The starting design is an antibody Fv directed at a leucine-rich repeat domain-containing protein from Eggerthia catenaformis.

Target sequence: MGTKAFTGESTIIGLRLADTITTVEENSFAENKNLKIFIAGKGLSELKNYSLYHSLELKEIYLNKDLRKIGAQSFVWCSSLEKVVIPGKTTDVHTAAFYNCSDMVNVYGVKGSSAEKAANYNKIPFREL

Starting design: VH: QVQLVQSGAEVKKPGASVKVSCKASGYTFTDYFISWVRQAPGQGLEWMGWINPSGGGTSYNQKLQGRVTMTTDTSTSTAYMELRSLRSDDTAVYYCARGEGYDPSPLFYWGQGTLVTVSS VL: DIVMTQSPDSLAVSLGERATINCKSSQSLYRRTRGKNYLTWYQQKPGQPPKLLIYWASTRASGVPDRFSGSGSGTDFTLTISSLQAEDVAVYYCQSNYEPPLTFGQGTKLEIK

A model of the two together, with the target as the first chain:
């Protein structure tokens, strides 16, 4: 499924995905220069590798508790990224998910989760929800 | 053992297009990005963009103003760079190159280069 | 875009002597979460593609002789050849690989004096 799952409005500052969207595909937001806040819908199951690649203005990402997987380099070169909220205790976060991400990022999640392990491996501050 | 072998030299007229191929061997093609870099005669290096063969995702140098398309054919382990609406200042040697690990750069492996000459 | 500026544009050095090439970036190439400076040096001999020499500012690529070293951090970087040899005649480029677009310095031509 291509970029149709994401509104197509290039001037959007905040985006909440529809609850029917299950996957954010590779490079889905590579050209989006205005998006600052990304909010997963309830149906989101996977962020594929490079899915939010090079989203230059993106500051905050709020994921859902049922998200199964965050792929490698999902947030690569998100140079403004400050906050990623991963409430799922069983979400499989690839250790390279935050590779080459912003130095300002904090990960918020469940203690003992894959999100905490990925954050610690990448020397990213982890904050318990 | 990693090799990148490019197609041969091309001579084109202004306004035409060129498509350069880069055949990869010695590794799993879909595991690594392919970058394209060009060098005009007597000039420095200019990064043109890269492509991820795994999903077809690209990043292009905006200086090329939408004239470039990068593609891959995973069945033949080949990357392609097409430059459209050629101008005389597109005369250059075009390189494909590959990084290592999760970083698509630094560029550890380079093709031999393809000279594209654009003249009337 | 990150602008990379090399100095000097050309350099002539006697065999066996030390050669120093400087590179300055328009912004820091240091990524705290990785603990690395995203600065790369390439060598290009006439008629050949570029060859990787140094990555992450100071790590020598496999097969690169010990006389090549890289140093620096943040915005200021240096490539040093401790004892110049005839085969080192080439153009040297620094490159930022901090984020796309990747950008190169204008190059430094190194010649035997």
């Amino acid at each position: 499924m291509g970029t149709k799952a994401f509104t197509g409005e290039s001037t959007i500052i905040g985006l909440r995905l529809a609850d029917t969207i299950t996957t954010v595909e590779e490079n889905s937001f590579a050209e989006n220069k205005n998006l600052k806040i990304f909010i997963a819908g309830k149906g989101l199951s996977e962020l594929k590798n490079y899915s939010l690649y090079h989203s230059l203005e993106l500051k905050e990402i709020y994921l859902n508790k049922d998200l199964r997987k965050i792929g490698a380099q999902s947030f690569v070169w998100c140079s403004s990224l400050e906050k990623v909220v991963i409430p799922g205790k069983t979400t499989d976060v690839h250790t390279a998910a935050f590779y080459n991400c912003s130095d300002m990022v904090n990960v918020y999640g469940v203690k003992g989760s894959s999100a905490e392990k990925a954050a610690n491996y990448n020397k990213i501050p982890f904050r318990e929800l | 053992q990693v090799q990148l072998v490019q197609s041969g030299a091309e001579v084109k007229k202004p306004g035409a297009s060129v498509k350069v191929s880069c055949k990869a061997s010695g590794y799993t093609f879909t595991d690594y990005f392919i970058s394209w870099v060009r060098q005009a005669p007597g000039q420095g290096l200019e990064w043109m963009g890269w492509i991820n063969p795994s999903g077809g995702g690209t990043s292009y140098n905006q200086k090329l103003q939408g004239r470039v398309t990068m593609t891959t054919d995973t069945s033949t382990s080949t990357a392609y760079m097409e430059l459209r609406s050629l101008r005389s200042d597109d005369t250059a040697v075009y390189y494909c190159a590959r990084g290592e690990g999760y970083d698509p750069s630094p560029l550890f492996y380079w093709g031999q280069g393809t000279l594209v000459t654009v003249s009337s | 875009d990150i602008v990379m500026t090399q100095s000097p544009d050309s350099l002539a050095v006697s065999l066996g002597e030390r050669a120093t090439i400087n590179c300055k970036s328009s912004q820091s190439l240091y990524r705290r979460t990785r603990g690395k400076n995203y600065l790369t040096w390439y060598q290009q001999k006439p008629g050949q593609p570029p060859k990787l020499l140094i990555y992450w500012a100071s790590t020598r690529a496999s097969g690169v002789p010990d006389r090549f070293s890289g140093s620096g951090s943040g915005t200021d970087f240096t490539l040093t050849i401790s004892s110049l040899q005839a085969e080192d005649v080439a153009v040297y480029y620094c490159q930022s690989n901090y984020e796309p677009p990747l950008t190169f310095g204008q190059g430094t031509k190194l010649e035997i004096k």

All structures and binding outcomes here are computational predictions, with none measured experimentally. H: and L: mark the heavy and light chains, each numbered sequentially; unprefixed residues belong to the target.

The Fv sits mostly on target loops. Its heavy chain meets the aromatics Tyr50, Tyr53, Trp77 and Tyr99, CDR-L1 hydrogen-bonds along Tyr99 to Asp103, and CDR-L3 rests against His54 and Trp77. Each variant is built on and compared with the incumbent, the best design so far.

Problem. What does H:P104I + L:R34G + L:N97D do to the starting design?

Solution. It is predicted to boost binding greatly and becomes the incumbent. In CDR-H3, H:Ile104 keeps proline's contact with Trp77 and adds Tyr50, plausibly because a branched hydrocarbon fits between aromatic rings. In CDR-L1, L:Gly34 trades arginine's contacts with Tyr99 for a backbone-to-backbone hydrogen bond with Asn122. L:Asp97 in CDR-L3 only grazes Trp77 and Asn100. No single mutation can be given the credit.

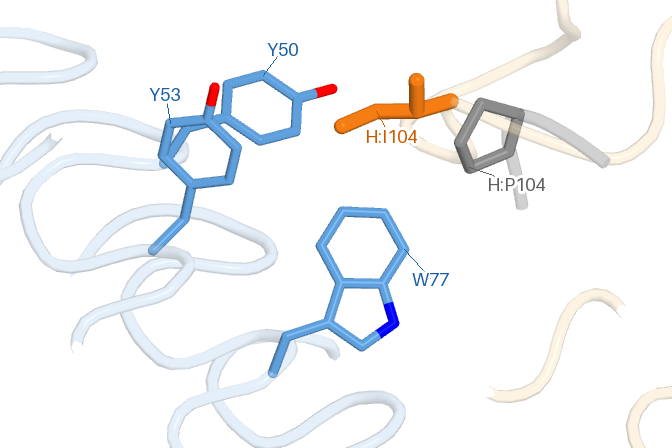
H:P104I beside Tyr50, Tyr53 and Trp77, with the old side chain gray, the new one orange and target residues blue. The close-ups each come from a single predicted structure, whose polar contacts are dashed; the text follows the consensus of the predictions, so the two can differ.

Problem. How does H:G57A in CDR-H2 fare?

Solution. It outperforms in silico and is carried forward. Glycine only brushes Asn27, whereas alanine packs against it, suggesting that the methyl fills a small gap.

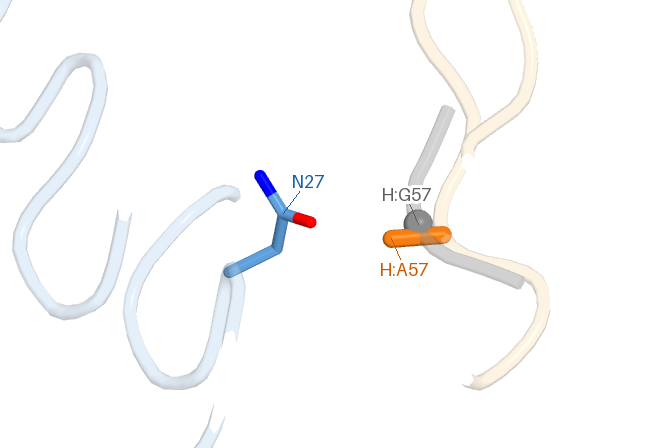
H:G57A beside Asn27.

Problem. What follows from H:F33H in CDR-H1?

Solution. The mutation is predicted to diminish binding sharply and is discarded. Both rings lie against Tyr50, but the smaller, polar histidine may be a poorer partner for it. Contacts also disappear elsewhere, between H:Tyr102 and Asn49 and between L:Tyr98 and Asn100.

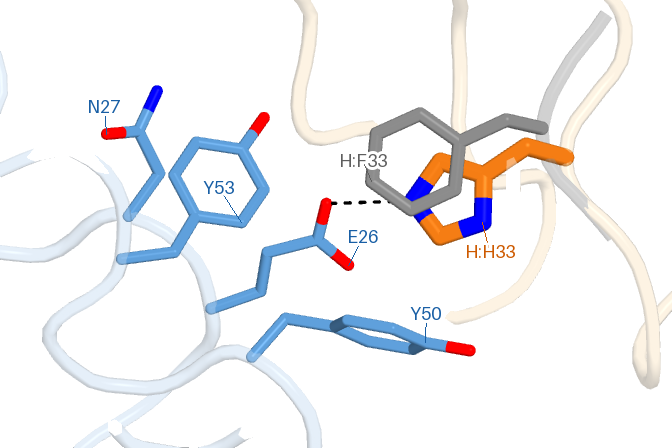
H:F33H with Glu26, Asn27, Tyr50 and Tyr53.

Problem. What is the effect of L:G34S?

Solution. This variant underperforms badly in silico. Glycine's backbone bond to Asn122 vanishes, serine finds no stable partner, and neighboring L:Thr33 loses its bond to Ser102. The loop may favor a conformation that glycine adopts most easily.

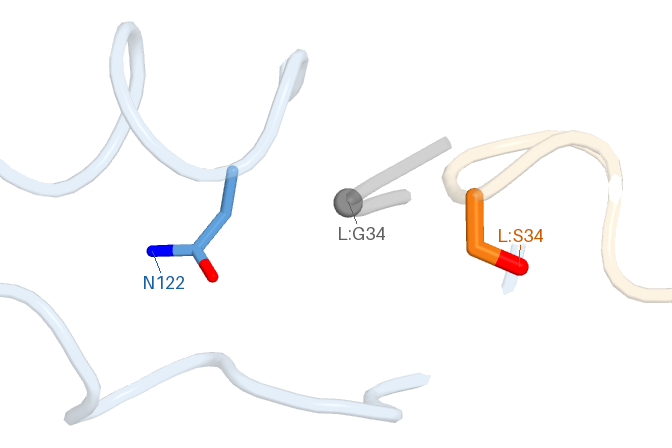
L:G34S beside Asn122.

Problem. How does H:F33N + L:Y30P + L:Y38V compare?

Solution. It is predicted to diminish binding severely, and no reliable pose emerges. The mutations remove the H:Phe33 ring from Tyr50 and the L:Tyr38 ring from Tyr99 and Asn100, and put proline into CDR-L1 where L:Tyr30 grazed Asp103. Any of them could contribute.

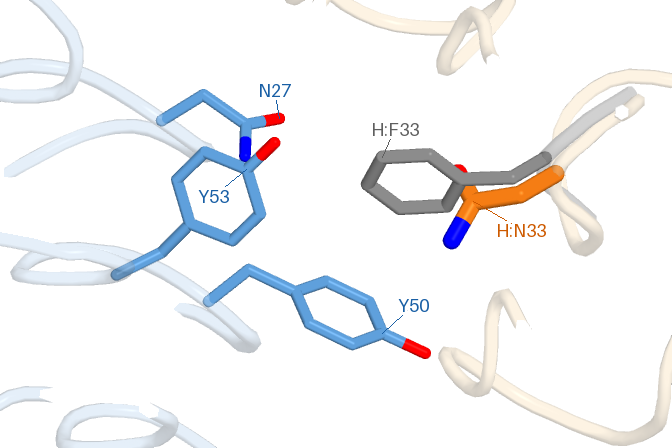
H:F33N with Asn27, Tyr50 and Tyr53, the variant overlaid on the earlier design's pose.

Problem. What does L:Y38E in CDR-L1 do?

Solution. It underperforms the incumbent in silico. Tyrosine packs against Tyr99 and Asn100 and bonds to the Asn100 backbone. Glutamate hydrogen-bonds to both residues but gives up the packing, and the L:Gly34 bond to Asn122 goes too. Polar contacts alone seem unable to replace the ring.

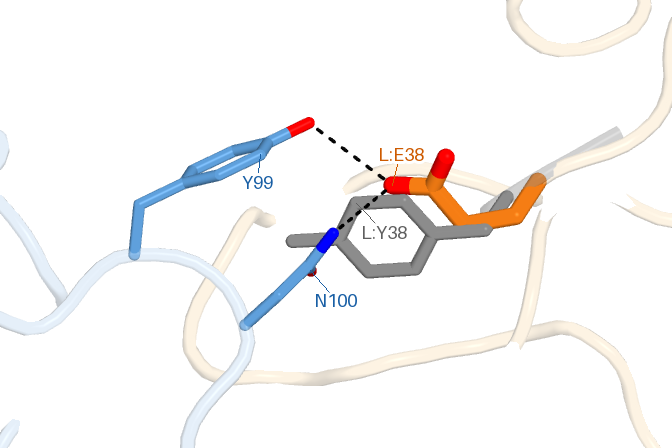
L:Y38E with Tyr99 and Asn100.

Problem. What comes of H:Y102H in CDR-H3?

Solution. Predicted binding is essentially unchanged, so the incumbent stays. Histidine keeps the backbone bonds to Tyr50 and Gln73 and still packs against Ala72 and Gln73. Tyrosine's further reach to Asn49 and His94 appears dispensable.

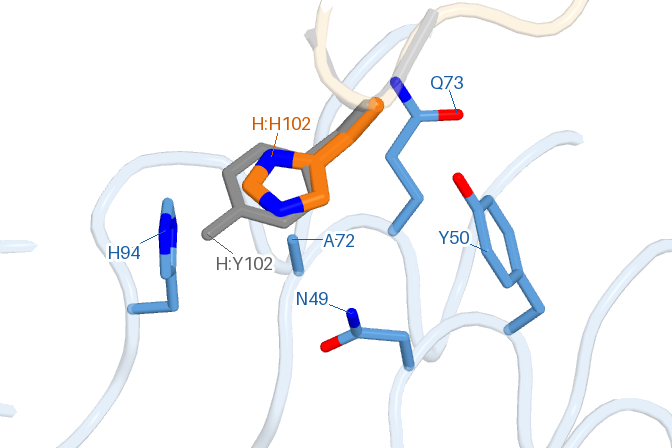
H:Y102H among Asn49, Tyr50, Ala72, Gln73 and His94.

Problem. How does L:Y38W perform?

Solution. It is predicted to diminish binding. Tryptophan preserves the packing against Tyr99 and Asn100 but loses the bond to the Asn100 backbone, while L:Trp56 loses its bond to Tyr99. Taken with the glutamate result, this suggests the site wants both tyrosine's ring and its hydroxyl.

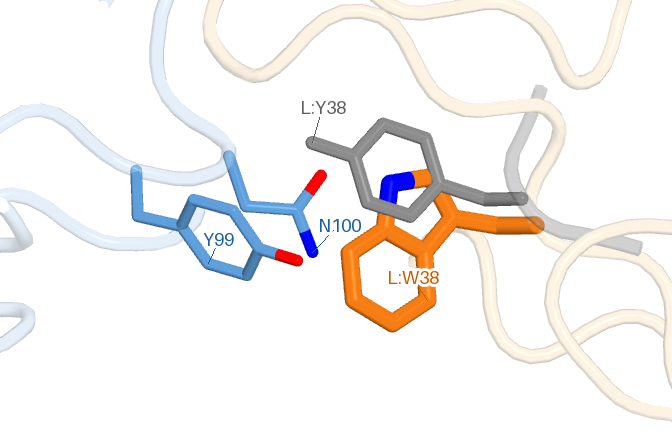
L:Y38W with Tyr99 and Asn100.

Problem. What happens with L:R31N in CDR-L1?

Solution. The variant underperforms in silico. Asparagine still bonds to Asn100 and adds a bond to the Cys101 backbone, but lacks arginine's packing against both. Backbone bonds from L:Arg32 and L:Thr33 to Asp103 are also lost, so the long side chain may help seat the loop.

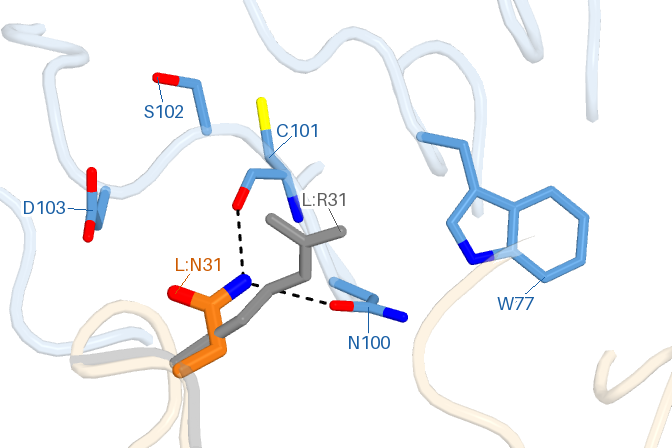
L:R31N with Trp77, Asn100, Cys101, Ser102 and Asp103.

Problem. Where does H:A57L leave the design?

Solution. It is predicted to diminish binding, so alanine stays. Leucine keeps the Asn27 contact and reaches Tyr53, and H:Ser59 gains a bond to Tyr53. These gains do not explain the outcome; perhaps leucine is too bulky for a space that suits a methyl.

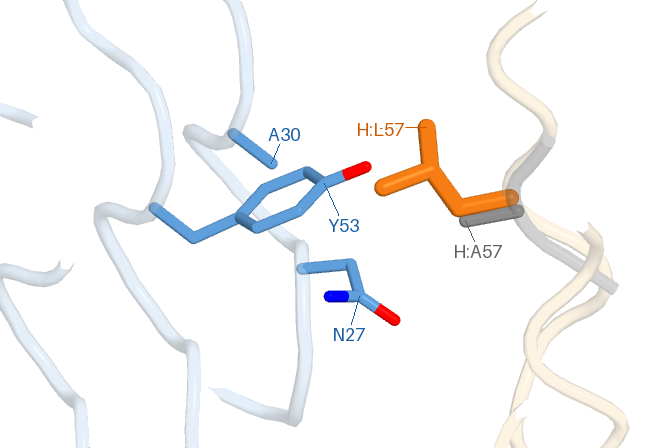
H:A57L with Asn27, Ala30 and Tyr53.

Problem. What does H:P106R in CDR-H3 do?

Solution. It is predicted to boost binding and joins the incumbent. Proline has no lasting target contact, whereas the long arginine hydrogen-bonds to Tyr99, and adjacent H:Ser105 now packs against Trp77. These gains apparently outweigh the lost contacts of H:Asp103 with Gln73 and L:Lys36 with Tyr99.

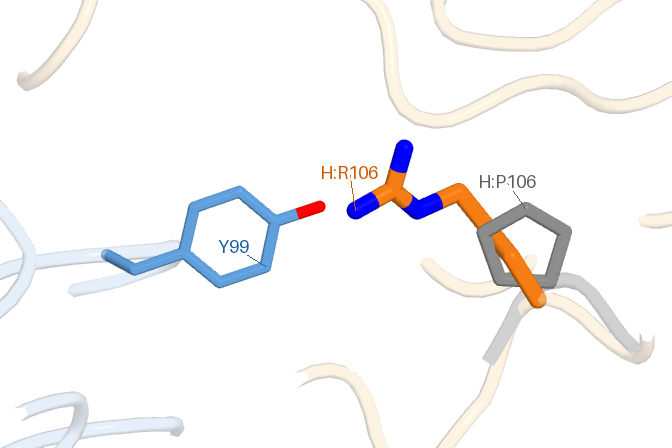
H:P106R beside Tyr99.

Problem. How does H:N52Y in CDR-H2 compare?

Solution. It underperforms by a wide margin in silico. Asparagine hydrogen-bonds to Glu26 and Asn27; tyrosine instead packs against them and Tyr50. This polar patch seems to value a compact hydrogen-bonding amide over added surface.

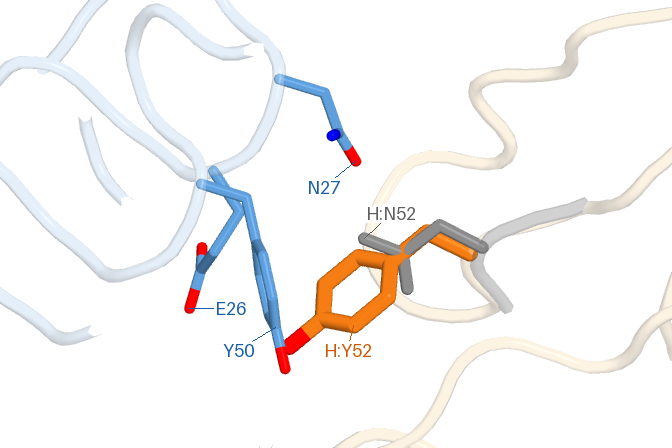
H:N52Y with Glu26, Asn27 and Tyr50.

Problem. What is the result of H:Y102L?

Solution. The mutation is predicted to diminish binding. Leucine keeps the Ala72 packing and the backbone bond to Gln73, but loses Asn49, His94 and the backbone bond to Tyr50. Histidine gives up the same two packing partners at no apparent cost, so the Tyr50 bond or a flat ring may be what matters.

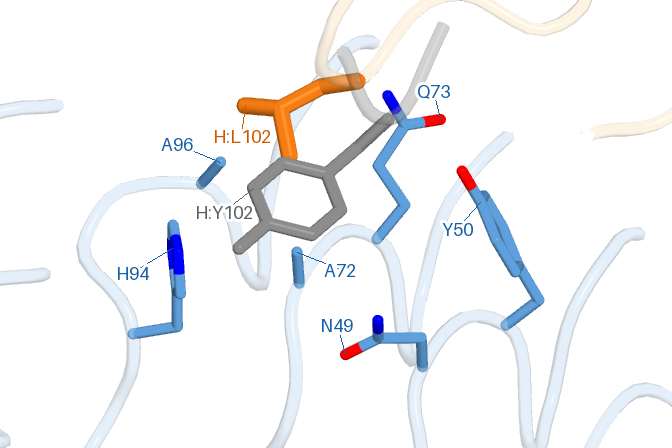
H:Y102L among Asn49, Tyr50, Ala72, Gln73, His94 and Ala96.

Problem. What does H:R106P + L:G34R + L:D97N do?

Solution. It underperforms heavily in silico, with no dependable pose. These reversions replace residues that bond to Tyr99, Asn122 and Asn100 respectively, the last through the L:Asp97 backbone. Their separate effects are unresolved, but H:Ile104 and H:Ala57 do not secure the modelled interface without them.

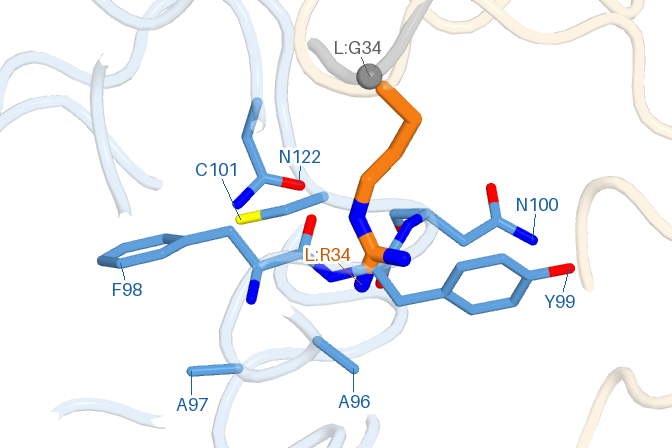
L:G34R with Ala96 through Cys101 and Asn122, the variant overlaid on the earlier design's pose.

Problem. How does H:Y102Q + L:R31K + L:G34F fare?

Solution. It is predicted to diminish binding greatly. H:Gln102 keeps both backbone bonds and adds another bond to Tyr50, but loses Asn49 and His94. L:Lys31 still bonds to Asn100, packing against Asp103 in place of Cys101. L:Phe34 retains the Asn122 bond and meets Tyr99. With so much preserved, the contacts neither explain the drop nor single out a mutation.

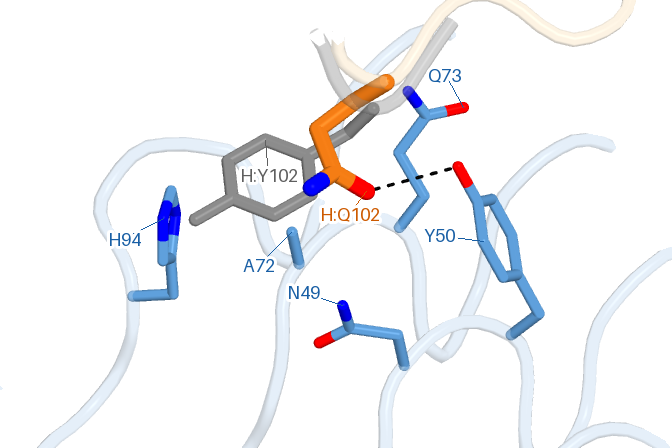
H:Y102Q among Asn49, Tyr50, Ala72, Gln73 and His94.

Problem. What follows from H:S59G in CDR-H2?

Solution. The variant underperforms markedly in silico. Serine's hydrogen bond to Glu31 is gone, and glycine merely skims Asn27. Despite some new contacts, H:Trp50 leaves Trp77, and H:Asn52 and H:Ala57 lose their hold on Asn27. The hydroxyl may keep this loop in register.

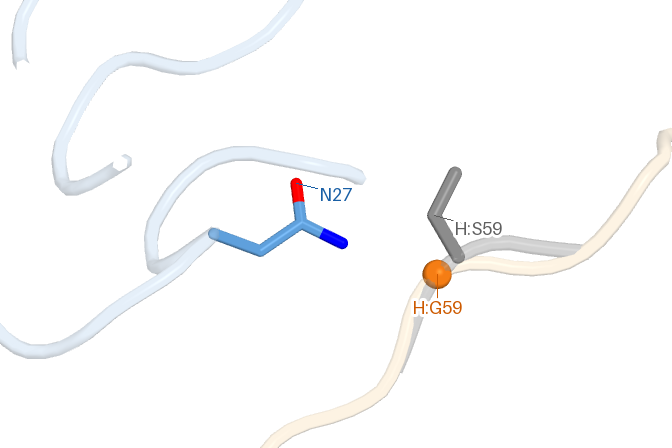
H:S59G beside Asn27, the old binder overlaid on the new pose.

The best design overall carries H:G57A + H:P104I + H:P106R + L:R34G + L:N97D. It far outperforms the starting design in silico, with a confidently modelled interface.

Final design: VH: QVQLVQSGAEVKKPGASVKVSCKASGYTFTDYFISWVRQAPGQGLEWMGWINPSGGATSYNQKLQGRVTMTTDTSTSTAYMELRSLRSDDTAVYYCARGEGYDISRLFYWGQGTLVTVSS VL: DIVMTQSPDSLAVSLGERATINCKSSQSLYRRTGGKNYLTWYQQKPGQPPKLLIYWASTRASGVPDRFSGSGSGTDFTLTISSLQAEDVAVYYCQSDYEPPLTFGQGTKLEIK

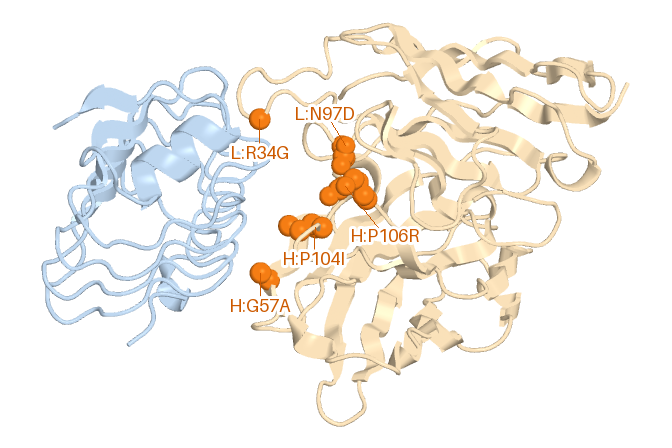
The whole final complex, with the target pale blue, the binder pale orange and side chains that differ from the start as orange spheres.

Against Tyr50, Tyr53 and Trp77, the predictions favor hydrophobic side chains: H:Phe33, the untested H:Trp50, and H:Ile104, which was introduced only in combination. At Glu26, Asn27 and Glu31 they favor small residues, with H:Asn52 and H:Ser59 supplying hydrogen bonds and H:Ala57 a methyl. Near Ala72 and Gln73, H:102 can be tyrosine or histidine, both keeping two backbone bonds.

Along Tyr99 to Asp103, the predictions favor long hydrogen-bond donors at H:Arg106 and L:Arg31, plus the ring and hydroxyl of L:Tyr38. L:Gly34 suits the approach to Asn122, while L:Asp97 has support only from combined mutations. They disfavor bulk at H:52 and H:57, histidine at H:33, glycine at H:59, leucine at H:102, asparagine at L:31, serine at L:34, and glutamate or tryptophan at L:38.